Target, the bacterial flagellar protein FlgN: MSPEAHEFVRELGCLKIHIQRLEQKLRRNELSGIESEAAEVESTLVKLLRSQRMLPRIEQQQMRRRFVNIRQDALRTLEISRRILDESVKATVELIENIEASCNYDGRRGGHSVIIDRKA

Starting design, a minibinder of two helices and a short tail: MTKEEKALLKAYEKALKRAQKSSEKNRKEVIKELEKIIKKKKKYLKGIKKGYEIFKKYFEKSPF

Backbone model:
């Protein structure tokens, strides 16, 4: 395997690590660093795509096969992020609808929405 | 913008209009609470949404 192909495989390992870190932040609801980890994923992937084009055609095909596992990890992370987005929005809609239902029109329900417990 | 995000904005607008018609004692507090909720949620969604869009762009179809 060429030195360029060895470097490509090393960068695939870096990409996998960034994807795993992003998944961990999503699962832990850690907003800090999500944008930076996503930017690292994008930066690493752009570099990989560029360097793959510089490889001999047979090594390009070998690298595509190695990428399949990384893509599977990334697709799992994508599904997790979609679920978290949708579930979080749904929970907030329910909170807002409860506040709306507690609104006082006739002066006899004042104070029903005084205390609301909030989570991200 | 997703279907769920559109529902969030619609729910917020509906609740805001209803709160504006409520009694004056509760009106300002309810509006302030709704604004805090939507501001916090927008900040949360911005971070997750950026990650989601990068992953969708590059991994939903193989980039190679």
């Amino acid at each position: 395997m060429s030195p360029e192909a060895h470097e490509f495989v090393r960068e695939l390992g870096c990409l996998k690590i960034h994807i795993q870190r992003l998944e961990q932040k999503l699962r832990r609801n850690e907003l800090s660093g999500i944008e930076s980890e996503a930017a690292e994923v994008e930066s690493t992937l752009v570099k990989l795509l560029r360097s793959q084009r510089m490889l001999p055609r047979i090594e390009q095909q070998q690298m595509r096969r190695r990428f399949v596992n990384i893509r599977q990890d990334a697709l799992r992370t994508l599904e997790i992020s979609r679920r978290i987005l949708d579930e979080s929005v749904k929970a907030t809609v329910e909170l807002i609808e409860n506040i709306e239902a507690s609104c006082n029109y006739d002066g006899r329900r004042g104070g029903h929405s005084v205390i609301i417990d909030r989570k991200a | 913008m997703t279907k769920e995000e559109k529902a969030l904005l619609k729910a917020y607008e509906k609740a805001l209009k209803r709160a504006q018609k409520s009694s004056e004692k509760n009106r300002k507090e309810v509006i302030k609470e709704l604004e805090k909720i939507i501001k916090k949620k927008k900040k949360y969604l911005k971070g997750i949404k950026k990650g989601y869009e990068i992953f969708k762009k590059y991994f939903e179809k193989s980039p190679f």

The site is a long, largely helical surface. The binder's first helix lies along target residues D86 to E100. Its second runs from target I99 past L85 and L78 to F67, where the tail also rests. All structures and binding changes here are computed predictions, not observations.

Each step makes substitutions in the parent, the best binder so far. Target residues are marked as such; all others are the binder's.

## Step 1: Positions 5, 45 and 64

Q: What does E5D+L45W+F64Y do?

A: Predicted affinity is much lower, and no reliable pose emerges. E5 has no steady contact in the parent, but L45 rests on target L85 and V89, and F64 among target F8, L49 and F67. A bulkier or more polar group may fit these greasy spots poorly. The starting design remains the parent.

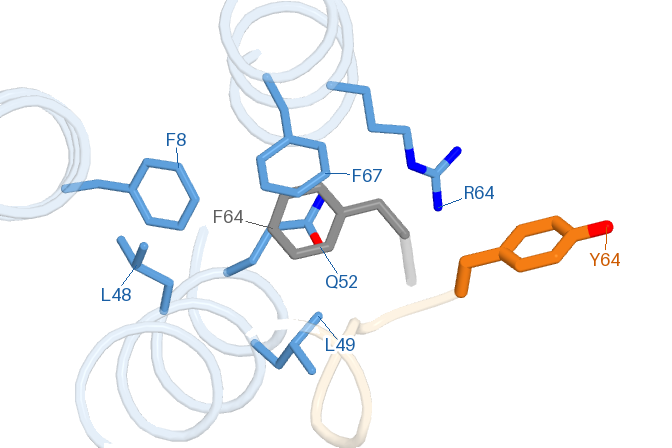
F64Y on the parent's pose near target F8, L49 and F67, with the old side chain gray, the new one orange and target residues blue. The close-ups each come from a single predicted structure, whose polar contacts are dashed; the text goes by what most predictions agree on, which may be fewer bonds.

## Step 2: Positions 8 and 18

Q: How does L8W+R18F fare?

A: It gives much lower predicted affinity. The pose shifts: W8 meets target L95 instead of T92 and V93, and F18 loses arginine's contact with target E100. Tryptophan may be too large for leucine's place. Neither is kept.

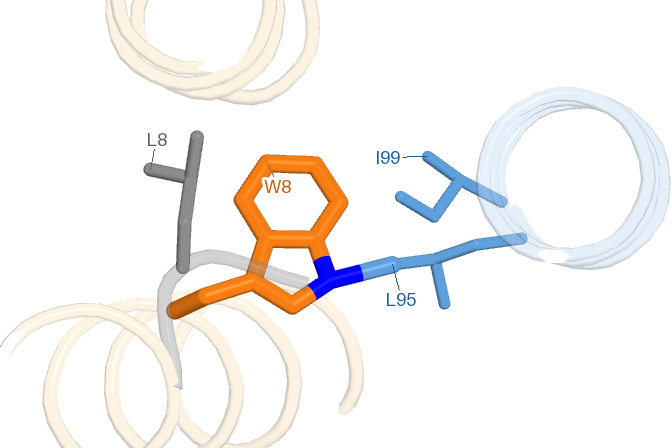
L8W with target L95 and I99.

## Step 3: Positions 14, 18 and 47

Q: What follows from K14R+R18G+G47I?

A: Predicted affinity is higher. R14 forms salt bridges with target E97 and E100, where lysine reaches only E100. I47 covers target L31, I34 and E35, a patch that glycine leaves nearly bare. Either gain could offset G18 giving up target E100. All three enter the parent.

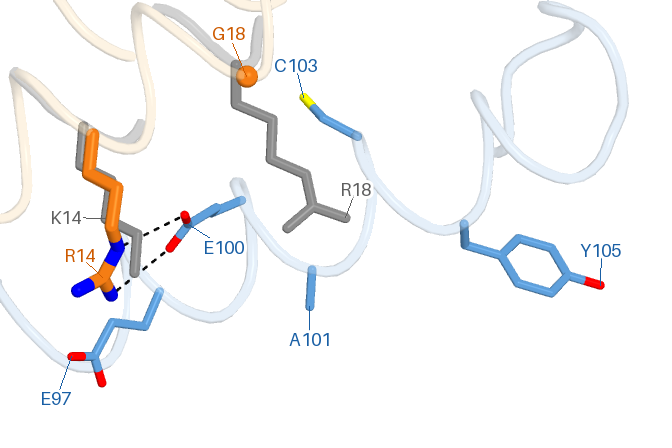
K14R and R18G with target E97, E100 and C103.

## Step 4: Positions 49 and 52

Q: What happens with K49D+Y52W?

A: The variant's predicted affinity is lower. D49 trades contact with target L85 for a salt bridge to target R82. W52 keeps target L78 but leaves S81, R82 and L85 for L75 and E79, and the pose shifts. The new charge pair apparently cannot make up for the rearrangement, and the parent stands.

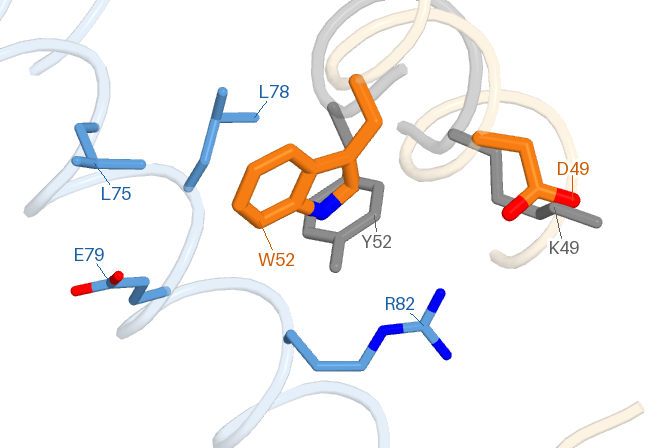
Y52W and K49D with target L75, L78, E79 and R82.

## Step 5: Positions 8, 41 and 61

Q: What is the effect of L8E+K41H+K61L?

A: Predicted affinity is far lower. E8 loses leucine's packing on target T92 and V93. The shorter H41 only grazes target S88 and T92, which lysine hydrogen-bonds. Position 61 has little contact either way, so the first two are likelier causes of the shifted pose. None is kept.

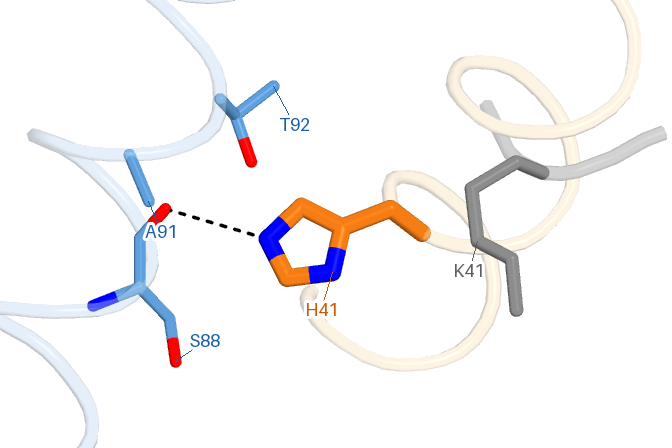
K41H with target S88, A91 and T92.

## Step 6: Positions 12 and 29

Q: How does Y12V+E29Q compare?

A: Its predicted affinity is much lower. Both Y12 and V12 merely brush target I96, while Q29 loses glutamate's contact with target I115. L34 also comes off target I99. These modest changes do not explain so large a drop. The parent is unchanged.

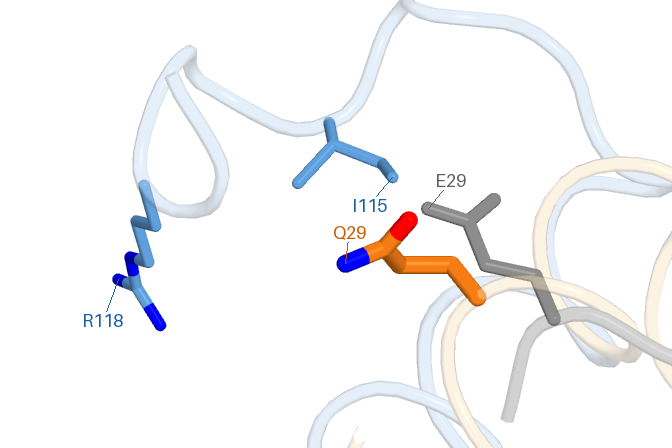
E29Q with target I115 and R118.

## Step 7: Positions 34 and 44

Q: What comes of L34Q+Y44L?

A: Predicted affinity ends up far lower, in a different pose. Polar Q34 keeps target I96 but loses I99, a hydrophobic neighbour better suited to leucine. L44 cannot make tyrosine's hydrogen bond to target N29 and sits by target I34, E35 and L85 instead. Either could be responsible, and both are dropped.

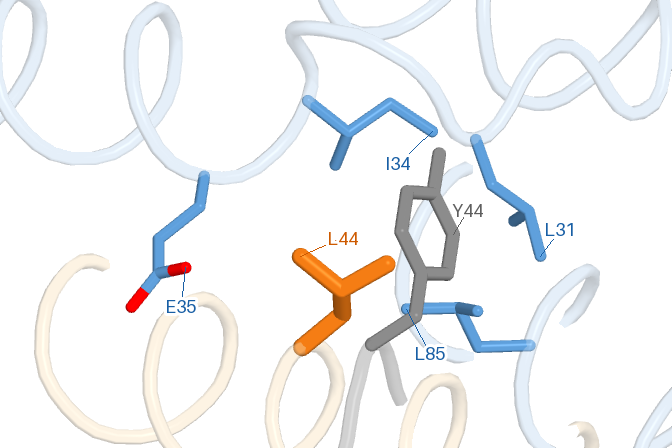
Y44L with target L31, I34, E35 and L85.

## Step 8: Positions 55 and 62

Q: What does F55V+S62V change?

A: Predicted affinity is lower. F55 fills a pocket of target I19, L22, V41, A74, T77 and L78, of which V55 reaches only A74 and L78. V62 gains packing on target R64, F67 and R71, but probably too little to repay an underfilled pocket. The parent stays.

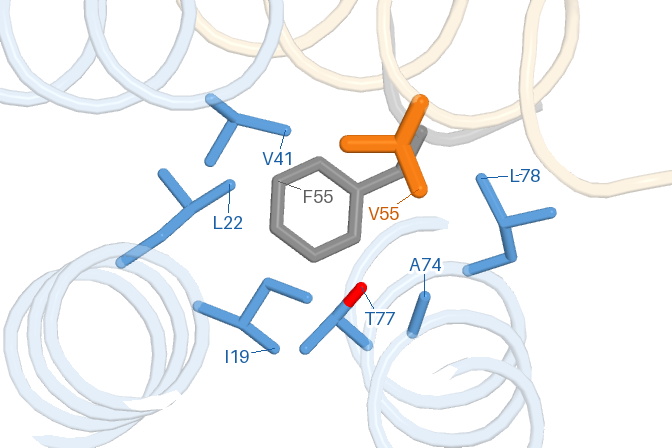
F55V with target I19, L22, V41, A74, T77 and L78.

## Step 9: Positions 30 and 54

Q: Where does V30Y+I54V lead?

A: It leads to higher predicted affinity. V30 touches only target C103, whereas Y30 spreads over target S102, C103, D106 and I116 and hydrogen-bonds to the S102 backbone. V54 keeps target A38 and adds E42. Tyrosine's reach is a plausible cause, though the two are not tested apart. Both are carried forward.

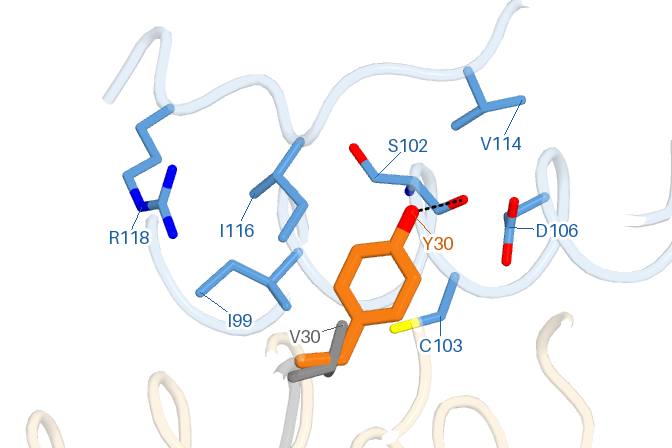
V30Y with target S102, C103, D106 and I116.

## Step 10: Positions 44 and 56

Q: How does Y44K+K56E turn out?

A: Predicted affinity is much lower. K44 still hydrogen-bonds to target N29 and touches L31, but loses target S88 as the pose shifts. The hydrogen bond alone may not replace the ring. E56 has no steady partner here, where lysine brushes target L78. The pair is rejected.

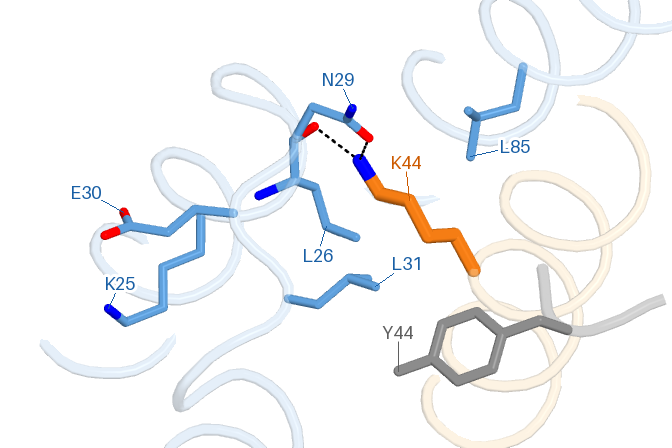
Y44K with target L26, N29, L31 and L85.

## Step 11: Positions 30 and 41

Q: What does Y30G+K41L bring?

A: It brings far lower predicted affinity and no trustworthy pose. Glycine removes the ring lying on target S102, C103 and D106, and leucine cannot make lysine's hydrogen bonds to target S88 and T92. Both losses could matter, and the parent is retained.

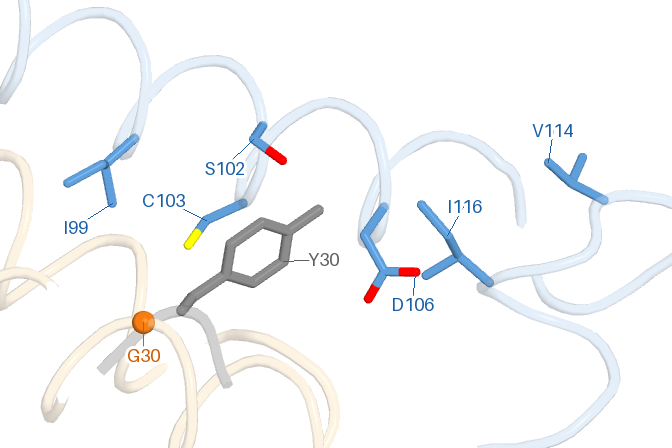
Y30G with target S102, C103, D106 and I116.

## Step 12: Positions 8, 34 and 58

Q: What results from L8V+L34I+Y58R?

A: Predicted affinity is much lower, with no dependable pose. In the parent, L8 lies on target T92 and V93, L34 on target I96 and I99, and Y58 on target L45 while hydrogen-bonding to E42. Altered branching or the lost ring could spoil these fits, but the cause is unresolved. None is kept.

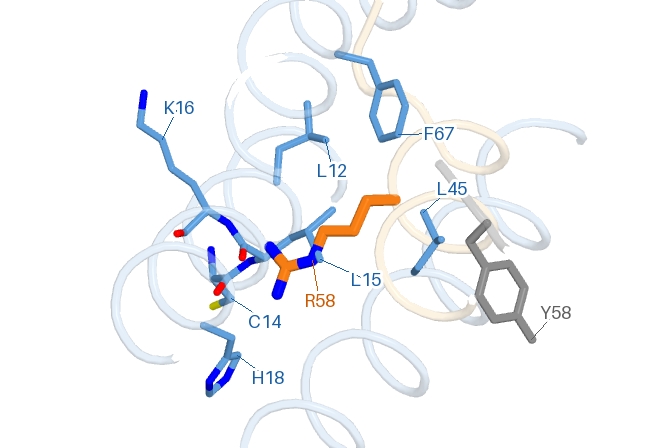
Y58R on the parent's pose, with target L15, L45 and F67.

## Step 13: Positions 7 and 56

Q: How does A7R+K56E perform?

A: Predicted affinity comes out higher. R7 only skims target D86, K90 and V93. E56 packs on target L78 and forms a salt bridge with target R82, as E60 now does too. An acid suits that arginine better than lysine does, which suggests Y44K drives the loss in step 10. Both substitutions join the parent.

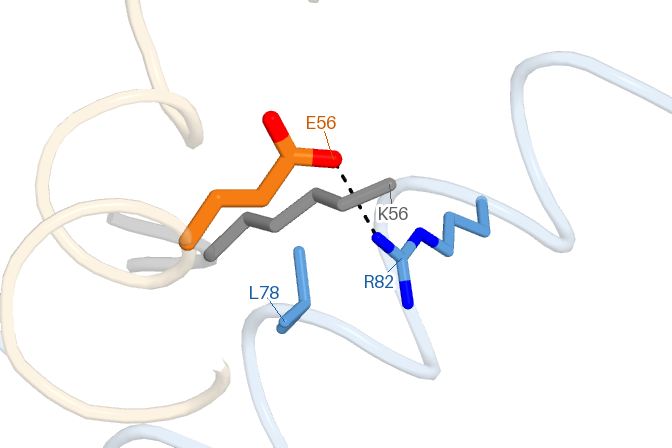
K56E with target L78 and R82.

## Step 14: Positions 49 and 55

Q: What is the result of K49L+F55L?

A: Predicted affinity is about the same. L49 packs on target L85, which lysine only brushes. L55 keeps target L22, T77 and L78 but loses I19 and A74, and the E56 salt bridge disappears. Gains and losses may cancel, so the parent stays.

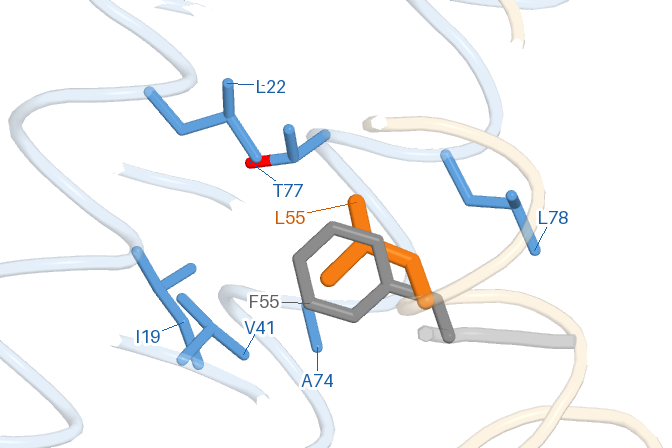
F55L with target I19, L22, A74, T77 and L78.

## Step 15: Positions 54 and 64

Q: What happens with V54H+F64Y?

A: The pair has far lower predicted affinity and no reliable pose. Histidine may crowd valine's place against target V41 and E42, and tyrosine brings a hydroxyl toward hydrophobic target L49 and F67. F64Y also features in step 1, making it suspect, though it is never tested alone. Neither is kept.

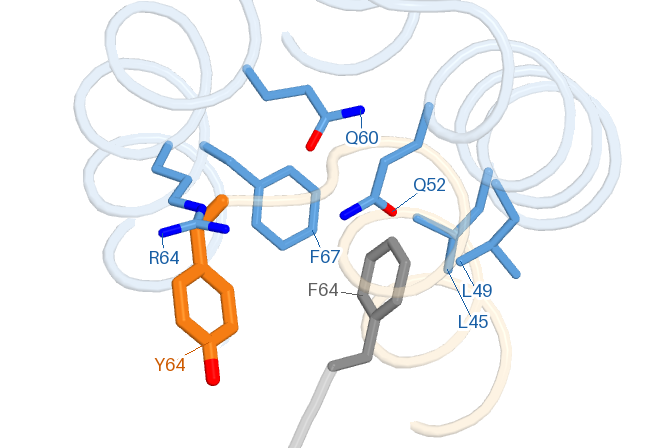
F64Y on the parent's pose, with target L49, Q52 and F67.

## Step 16: Positions 21 and 58

Q: How does K21L+Y58K fare?

A: Predicted affinity is much lower, and the binder sits differently. Position 21 has little contact before or after. K58 touches target L49, giving up tyrosine's hydrogen bond to target E42 and its packing on target L45. As in step 12, a positive charge seems a poor replacement for this ring. The parent stands.

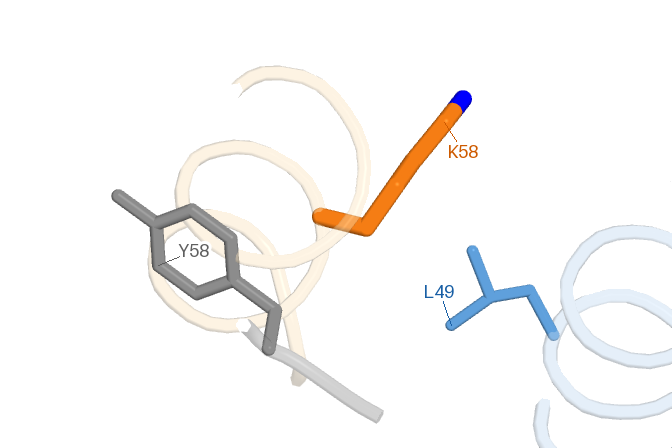
Y58K with target L49.

## Step 17: Positions 8 and 12

Q: What does L8F+Y12W do?

A: Far lower predicted affinity results. In a different pose, F8 loses leucine's contact with target T92, and W12 loses even tyrosine's light touch on target I96. The larger rings may keep the first helix from seating. Both are dropped.

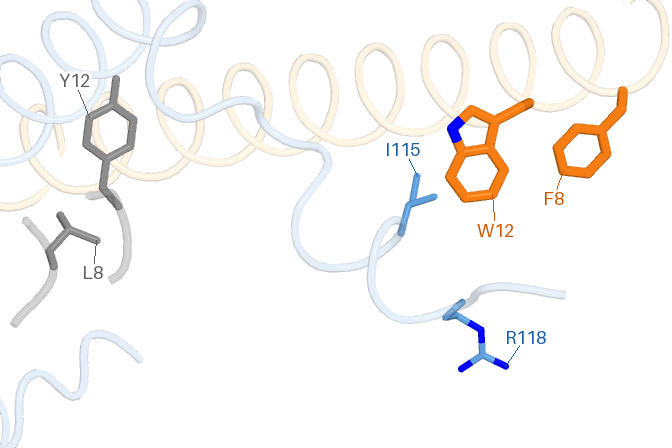
L8F and Y12W with target I115 and R118.

## What the predictions favor

The best design comes from step 13 and carries A7R+K14R+R18G+V30Y+G47I+I54V+K56E. Its modelled interface is confident, and its predicted affinity is much higher than the starting design's.

Final design: MTKEEKRLLKAYERALKGAQKSSEKNRKEYIKELEKIIKKKKKYLKIIKKGYEVFEKYFEKSPF

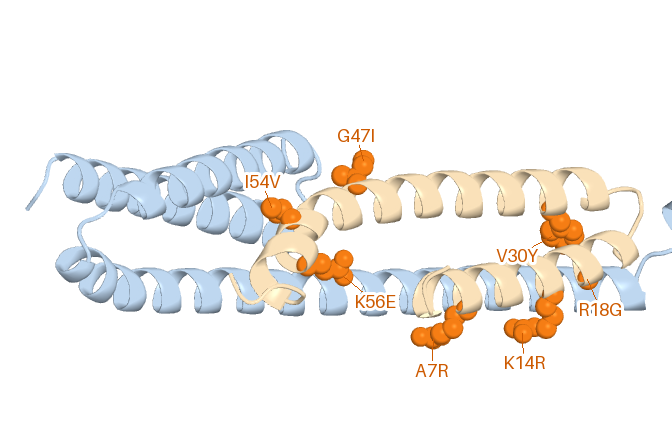
The final complex, target pale blue and binder pale orange, with side chains that differ from the start as orange spheres.

The predictions favor a long hydrophobic face, carried mainly by the second helix: L34 on target I96 and I99, L45 on target L85 and V89, I47 on target L31 and I34, and a compact V54 by target V41. Position 55 suits phenylalanine, or perhaps leucine, in the pocket around target L22 and L78. L8 and F64 add nonpolar contacts from the first helix and tail.

Tyrosine is favored where the surface mixes polar and nonpolar groups: Y30 by target S102 and C103, Y44 by target N29, Y52 by target S81 and L85, and Y58 by target E42. The preferred polar partners are R14 for target E97 and E100, K41 for target S88 and T92, and E56 and E60 for target R82.

Since substitutions always come in groups, the cautions are inferences. The predictions argue against replacing L8, L34 or K41, shrinking position 55 to valine, adding a hydroxyl at 64, putting tryptophan at 45 or 52, and exchanging Y44 or Y58 for a flexible, positively charged side chain.